The target is the glucose-subfamily IIA component of the PTS system from Enterococcus.

Target sequence: MFHFFKKKNIEIYSPVKGEVIELAEVNDPVFSQKMMGEGFAVIPSDSIVYSPVAGTIKSIFPTNHAISIHSSHGLDVLLHVGIDTVTLKGKGLYPKVTVGQKVAIDDELLTMDVQYLKEQEKENTIIVVFPEVKDKSYSIFTGFKEPGEKVMAIQ

Starting nanobody (VHH), numbered sequentially: EVQLVESGGGVVQPGGSLRLSCAASGSISNINMLAWYRQAPGKQRELVALIFIGFAAGSADSVKGRFTISRVNAKDTVYLQMNSLRPEDTALYYCYMQQANREGVNDYWGQGTLVTVSS

Here is the predicted structure of the unmutated complex.
Amino acid sequence: MFHFFKKKNIEIYSPVKGEVIELAEVNDPVFSQKMMGEGFAVIPSDSIVYSPVAGTIKSIFPTNHAISIHSSHGLDVLLHVGIDTVTLKGKGLYPKVTVGQKVAIDDELLTMDVQYLKEQEKENTIIVVFPEVKDKSYSIFTGFKEPGEKVMAIQ
Amino acid sequence: EVQLVESGGGVVQPGGSLRLSCAASGSISNINMLAWYRQAPGKQRELVALIFIGFAAGSADSVKGRFTISRVNAKDTVYLQMNSLRPEDTALYYCYMQQANREGVNDYWGQGTLVTVSS
């Protein structure tokens, strides 16, 4: 006899220590207007950025400011490091992973030279978006979080 | 040096469709973003749709469900399919490509193609 199967919720975790905020508060219209999908952002208080999902690294932009992940749940995820950080030309942003690498939630993706970003007057907000999340229910758990704490649930 | 050339603009009735295209006169490596912007008379230029290369495409709320951006990988050709056009979509439409690498960021803009939606 089949028992009731639990509905699979897709759980998303904070990639960095800091204040989780809604996308509407991000100082970049592409993200704040959800042009790249639903998600959240973190105002970081640490320099180490972890994977928000289990999955496989799909791409790393040449300037190191963004990493895309194909999650184990089949959703594509963009992790964007900072605002207008493409102009840093890869300086101050140091990936710890390579394309095709499998990652778990506690795996380091990237470290930031926080002092350098500050000197270059760049916001280091970490943005996590899911372009495929449109008609699904989801929850965002804002406030201060440690890496690996749940911050989003996609139903 | 490299030039972007838009085409496909014109006059169309409300509810109609147009397909804009944009071609580069040469090869652009390390494209980070492709986009269409528009500027209506008396208004500021606004982002309409974009592709982050290697990730996904998106569009502004004002055109969501009606406009679709796409690309042909081999030729750096970008399209904007515009359906269910409305008078408020009347504008000069600009193609944009951002090249980004460790040498720098280069912005390429087209001259624009005019779309007029009127009866």

All structures and binding effects described here are computed predictions, not experimental measurements.

## Variant 1

The binder first receives I28->L/M33->R/A57->S. Neither I28 nor M33 contacts the target consistently, while A57 grazes target M35 and M36. Predicted affinity increases, and this variant becomes the template for further substitutions.

R33 now lightly contacts target D28, V30 and H80, and S57 also brushes target K134. Binder framework residues D61 and K64 gain hydrogen bonds to target Q33, so the benefit may come from a shift in seating.

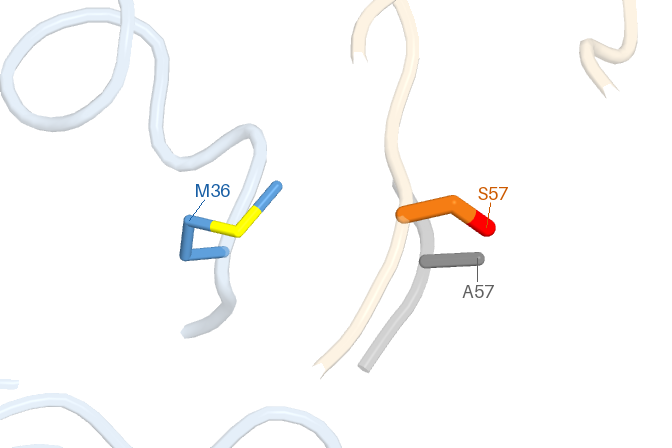
A57->S beside target M36, with the old side chain gray, the new one orange and the target blue. Throughout, dashed lines are the polar contacts of just the one model drawn; the description keeps to bonds found in a majority of the models.

## Variant 2

In G58->P/G104->Y/V105->I, the glycines being replaced make only glancing contacts, while V105 rests on target V86. Predicted binding is essentially unchanged, and the template stays.

P58 meets target M35, and I105 shifts to target T87 and K89. Binder N32 gains a hydrogen bond, but binder K64 and R102 lose theirs to the target backbone, so the changes may cancel.

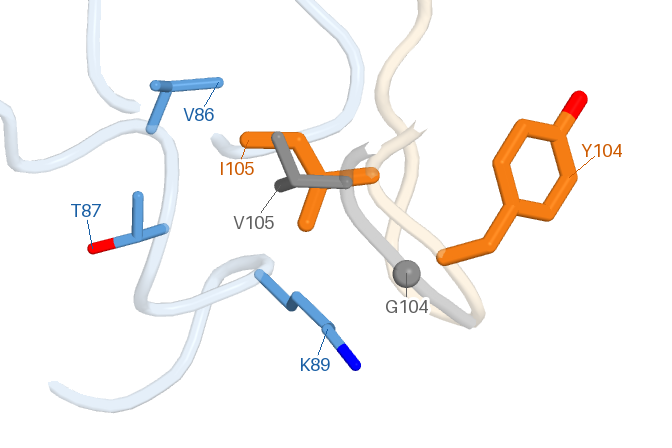
V105->I/G104->Y with target V86, T87 and K89.

## Variant 3

Next comes N32->M/Q98->V/E103->D. N32 lies against target F61, while Q98 and E103 skim target V86 and K89, respectively. The result is a poorer predicted binder.

M32 extends to target H65 and V86, whereas V98 and D103 make no lasting contact. These contacts do not readily explain the loss.

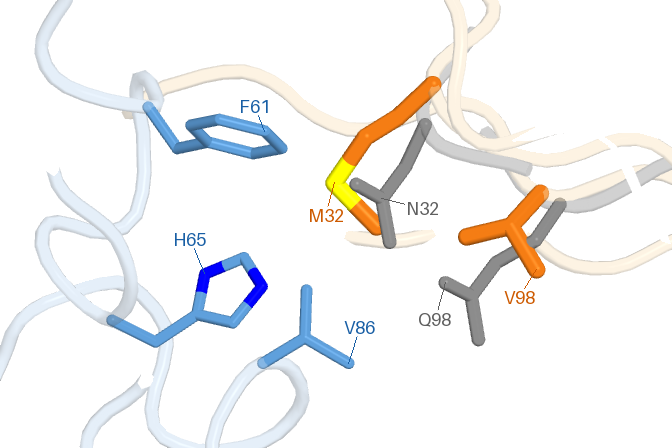
N32->M/Q98->V with target F61, H65 and V86.

## Variant 4

F52->E/A56->G/Q98->K replaces a CDR2 ring nestled among target V30, F31, M36 and L78. A56 sits on target P131, and Q98 grazes target V86. Predicted affinity decreases sharply.

E52 contacts target M36 and F61, G56 leaves target P131, and K98 leans on target V86. Placing a carboxylate in a hydrophobic patch is probably costly.

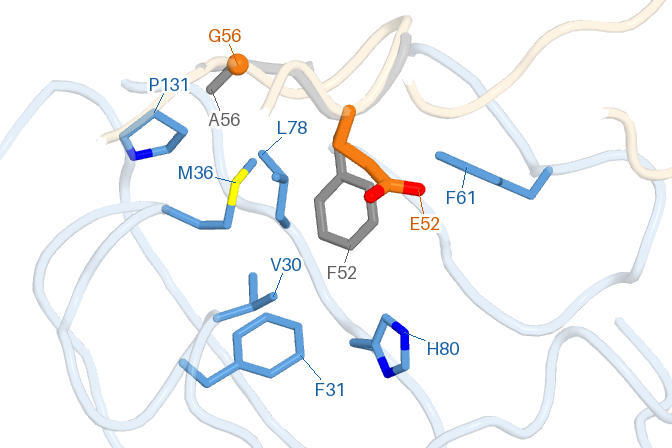
F52->E/A56->G amid target V30, F31, M36, L78 and P131.

## Variant 5

Before L50->F/G58->F/A100->Q, L50 contacts target V30, G58 skims target M35, M36 and K134, and A100 brushes target T63 and V86. The substitutions bring a large predicted loss.

The binder cannot be placed reliably, so its contacts are unknown. The larger side chains may crowd the interface.

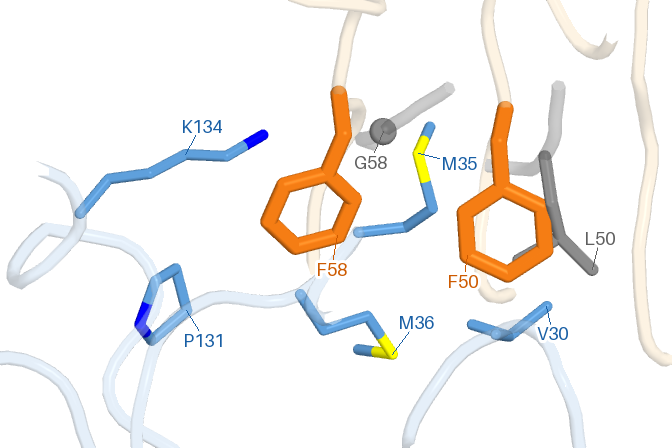
L50->F/G58->F with target V30, M35 and M36.

## Variant 6

N32->Y/F52->I/F55->W alters CDR1 and CDR2. N32 touches target F61, F52 covers the patch around target M36, and F55 meets target S68 and L78. Predicted binding is stronger, making this the new template.

Y32 spans target F61, H65 and V86 and hydrogen-bonds to that histidine. I52 contacts target M36 and F61, while W55 adds target D76, V77 and P131. Tyrosine's combination of ring and hydroxyl plausibly helps, although no substitution is tested alone.

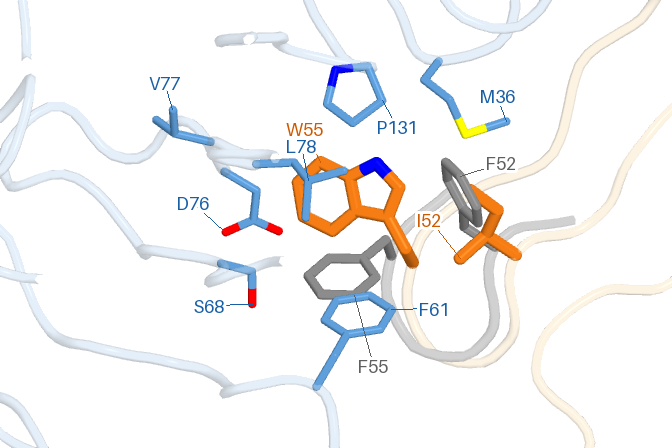
F55->W/F52->I with target M36, F61, L78 and P131.

## Variant 7

L50->G/N101->F/E103->S removes the side chain resting on target V30. N101 skims target P62, T63 and K89, and E103 also grazes that lysine. This is a much poorer predicted binder.

G50 only brushes target M35 and M36, and binder D61 and K64 loosen their hold on target Q33. New polar contacts, including a salt bridge from binder R33 to target D28, apparently cannot compensate.

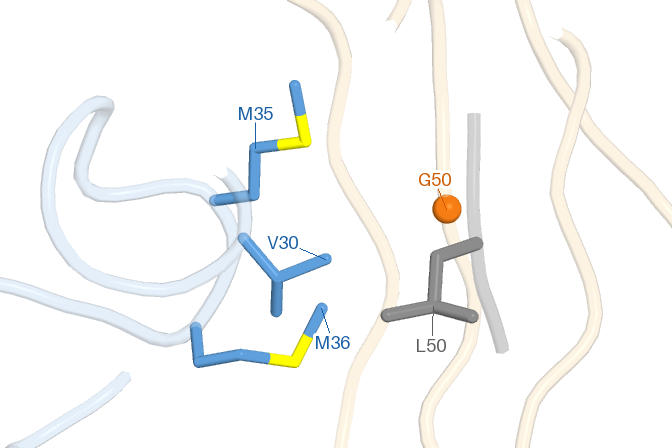
L50->G near target V30, M35 and M36.

## Variant 8

A56->R/G58->A/V105->Y enlarges each residue it replaces. A56 lies on target P131, G58 grazes target M35 and M36, and V105 contacts target T87. Predicted binding is far weaker.

No dependable bound arrangement emerges. Arginine and tyrosine may be too bulky for sites that suit small nonpolar residues.

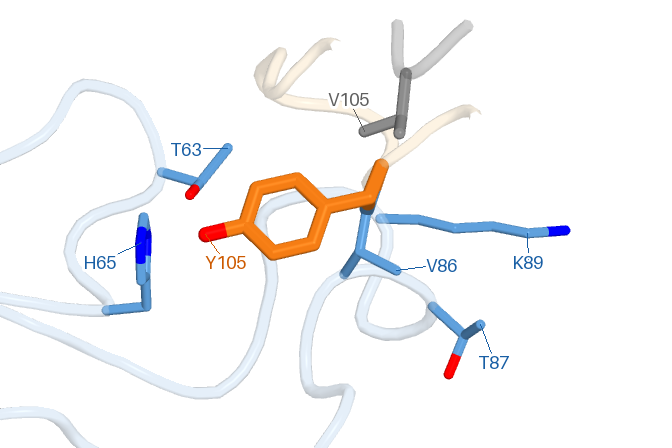
V105->Y with target V86, T87 and K89.

## Variant 9

Y32->I/S59->V/Q98->N exchanges the tyrosine bonded to target H65, along with residues lightly touching target M35 and V86. A large predicted loss follows.

I32 retains only target F61, while V59 and N98 keep their predecessors' faint contacts. Losing the tyrosine's reach and hydrogen bond is the likeliest cause.

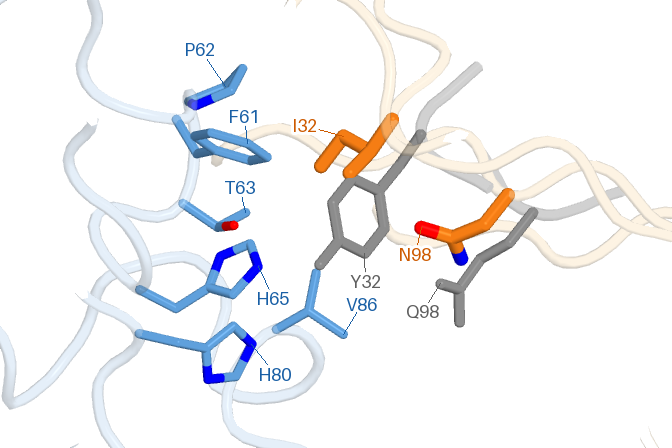
Y32->I/Q98->N beside target F61, H65 and V86.

## Variant 10

W55->F/N101->S/G104->S returns position 55 to phenylalanine. W55 covers target S68, D76, V77, L78 and P131, while both CDR3 residues skim the surface around target K89. There is a predicted gain, and the template takes all three substitutions.

F55 trades target S68 and D76 for M36 and V129, a more hydrophobic setting that may suit a phenyl ring. The serines stay peripheral, but binder V105 gains contact with target K89, so CDR3 may also contribute.

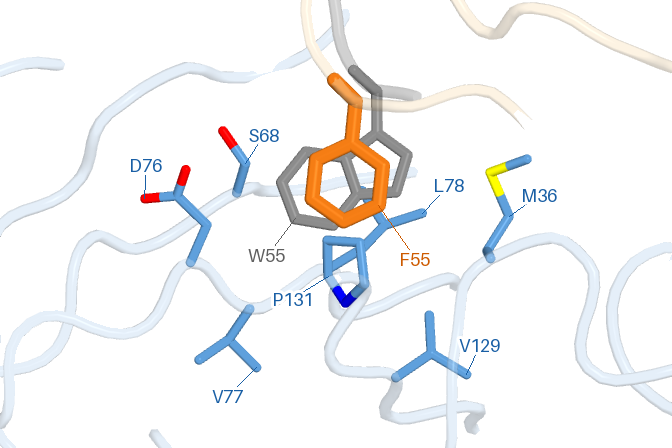
W55->F among target M36, V77, L78, V129 and P131.

## Variant 11

In A56->M/S59->Y/S101->K, the outgoing A56 rests on target P131, S59 grazes target M35, and S101 skims target P62, T63 and K89. Predicted affinity decreases greatly.

M56 adds target M36, but binder D61 and K64 release target Q33. The extra bulk may push the framework away.

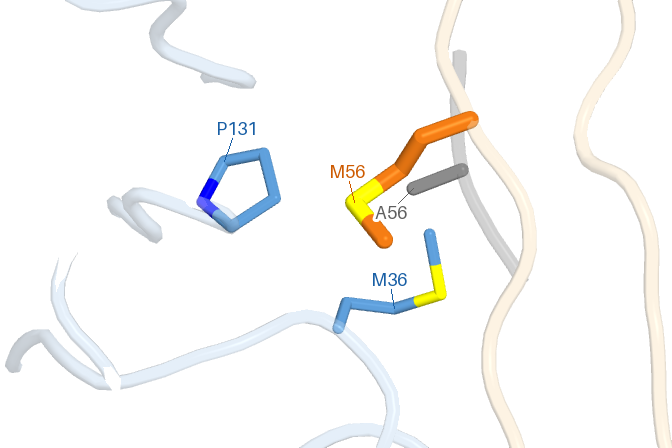
A56->M with target M36 and P131.

## Variant 12

L50->S/S57->G/S59->R changes the leucine against target V30 and two serines brushing target M35. Predicted binding is much weaker.

S50 still reaches target V30, but G57 and R59 lack stable contacts, and the framework hydrogen bonds to target Q33 disappear. A small polar residue may support this region less well than leucine.

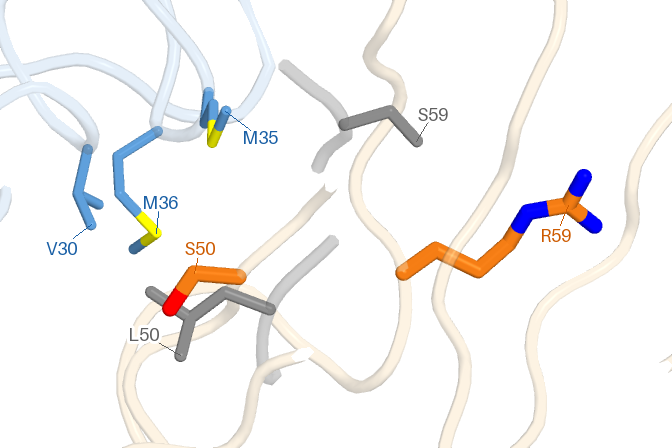
L50->S/S59->R near target V30, M35 and M36.

## Variant 13

Y32->L/A100->V/V105->N surrounds target V86, which A100 grazes and both Y32 and V105 press against. The variant shows a predicted loss.

V100 settles on target T63 and V86, but L32 keeps only target F61, and N105 merely skims the valine's former partners. The reduced packing and missing bond to target H65 probably outweigh the added contact.

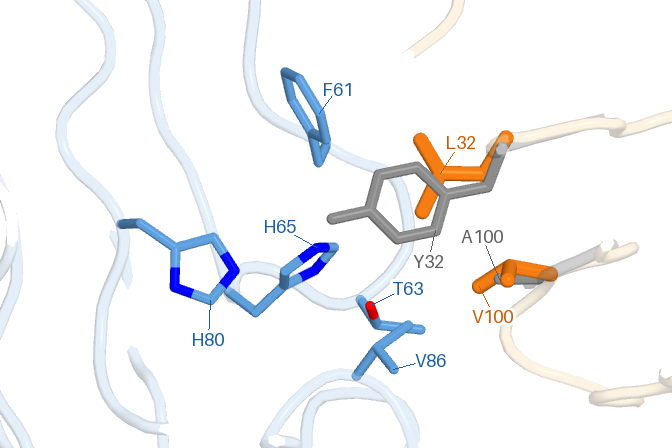
Y32->L/A100->V with target F61, T63, H65 and V86.

## Variant 14

Y32->R/F55->L/R102->E replaces the rings on target F61 and L78, plus an arginine hydrogen-bonded to target N64 and the backbone of target P62. Predicted affinity decreases steeply.

R32 and E102 both lie against target P62 without the former hydrogen bonds, and L55 keeps only target L78 and P131. Any of these changes could contribute.

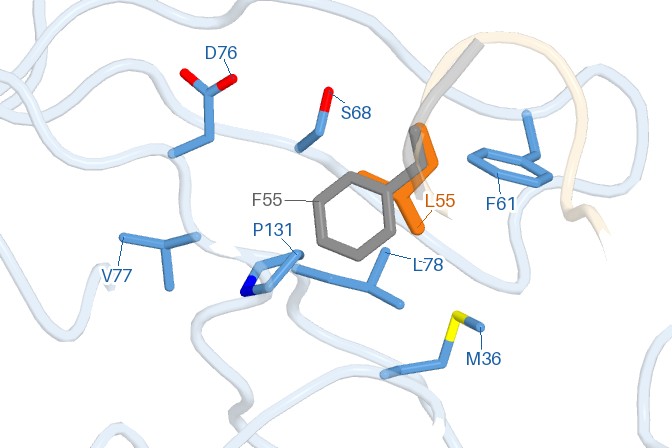
F55->L beside target M36, V77, L78 and P131.

## Variant 15

S57->M/A100->Y/S101->Y enlarges residues that lightly touch the target around M35, V86 and P62, respectively. The outcome is a far poorer predicted binder.

M57 gains a backbone hydrogen bond to target K134, and Y100 covers target P62 and T63. However, binder R102 loses its hydrogen bonds and binder Y32 leaves target V86, suggesting that the added bulk displaces them.

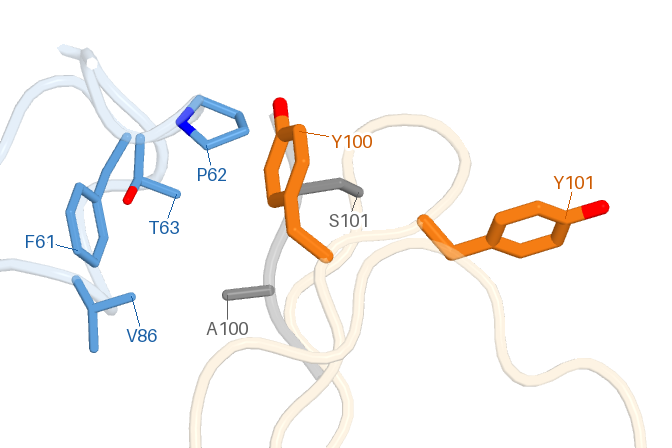
A100->Y/S101->Y with target F61, P62, T63 and V86.

## Variant 16

S57->F/G58->W/R102->V alters two residues grazing target M35 and M36, and the arginine bonded to target P62 and N64. The predicted loss is large.

W58 leans on target M35, but the framework contacts with target Q33 vanish, and valine cannot donate side-chain hydrogen bonds. Both disruptions probably matter.

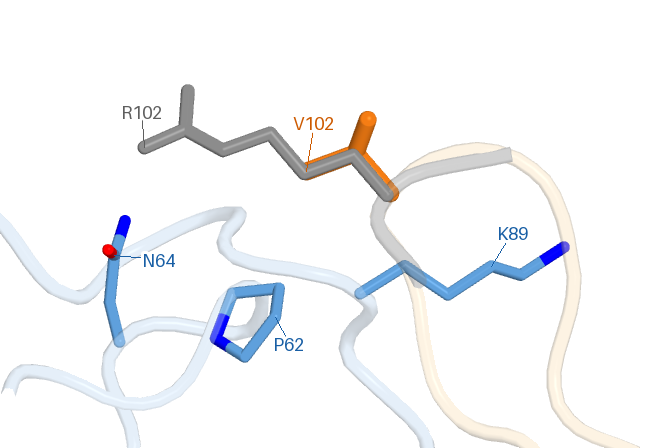
R102->V near target P62, N64 and K89.

## Variant 17

S57->T/G58->S/R102->K makes chemically smaller changes to the same residues facing target M35, M36, P62 and N64. Predicted binding is again far weaker.

S58 hydrogen-bonds to the backbone of target M35, yet the framework disengages from target Q33. K102 touches target P62 without arginine's hydrogen bonds, suggesting that positive charge alone is insufficient.

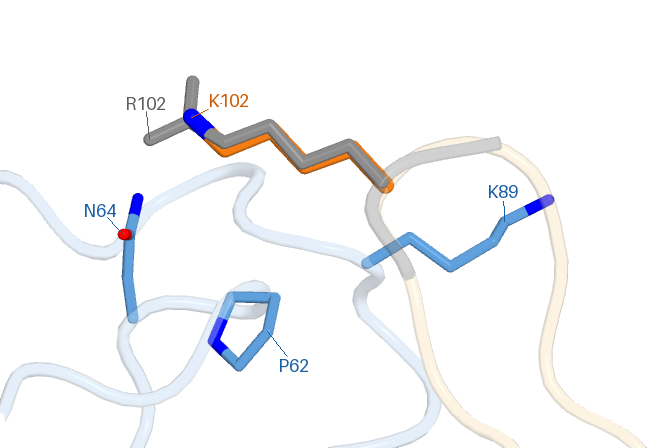
R102->K with target P62, N64 and K89.

## The resulting design

Variant 10 is the best overall, with a large predicted gain over the start. It carries I28->L/N32->Y/M33->R/F52->I/A57->S/N101->S/G104->S.

Final sequence: EVQLVESGGGVVQPGGSLRLSCAASGSLSNIYRLAWYRQAPGKQRELVALIIIGFASGSADSVKGRFTISRVNAKDTVYLQMNSLRPEDTALYYCYMQQASRESVNDYWGQGTLVTVSS

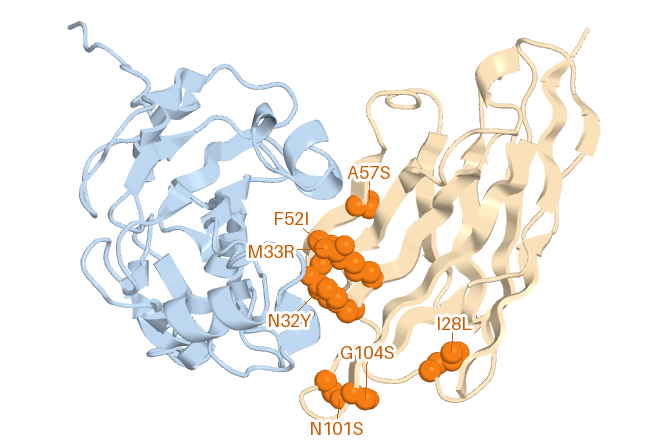
The final complex, with the target pale blue, the binder pale orange and side chains that differ from the start as orange spheres.

The predictions favor hydrophobic packing supported by specific hydrogen bonds, though grouped substitutions make each preference an inference. In CDR2, they favor leucine at 50 against target V30, a nonpolar residue at 52 against target M36, phenylalanine at 55 in the patch around target L78, and a small alanine at 56 on target P131. Compact, nonpolar binder V105 suits target V86, T87 and K89.

The favored polar contacts come from tyrosine at 32, which lies on target F61 and bonds to target H65, and arginine at 102, which bonds to target P62 and N64. In the binder framework, L47 rests on target M35, while D61 and K64 hold target Q33.

The predictions argue against a negative charge at binder position 52, much smaller or larger residues at 50, and bulk at 56, 57, 59 or 100. New contacts seldom improve predicted binding when established ones are lost in exchange.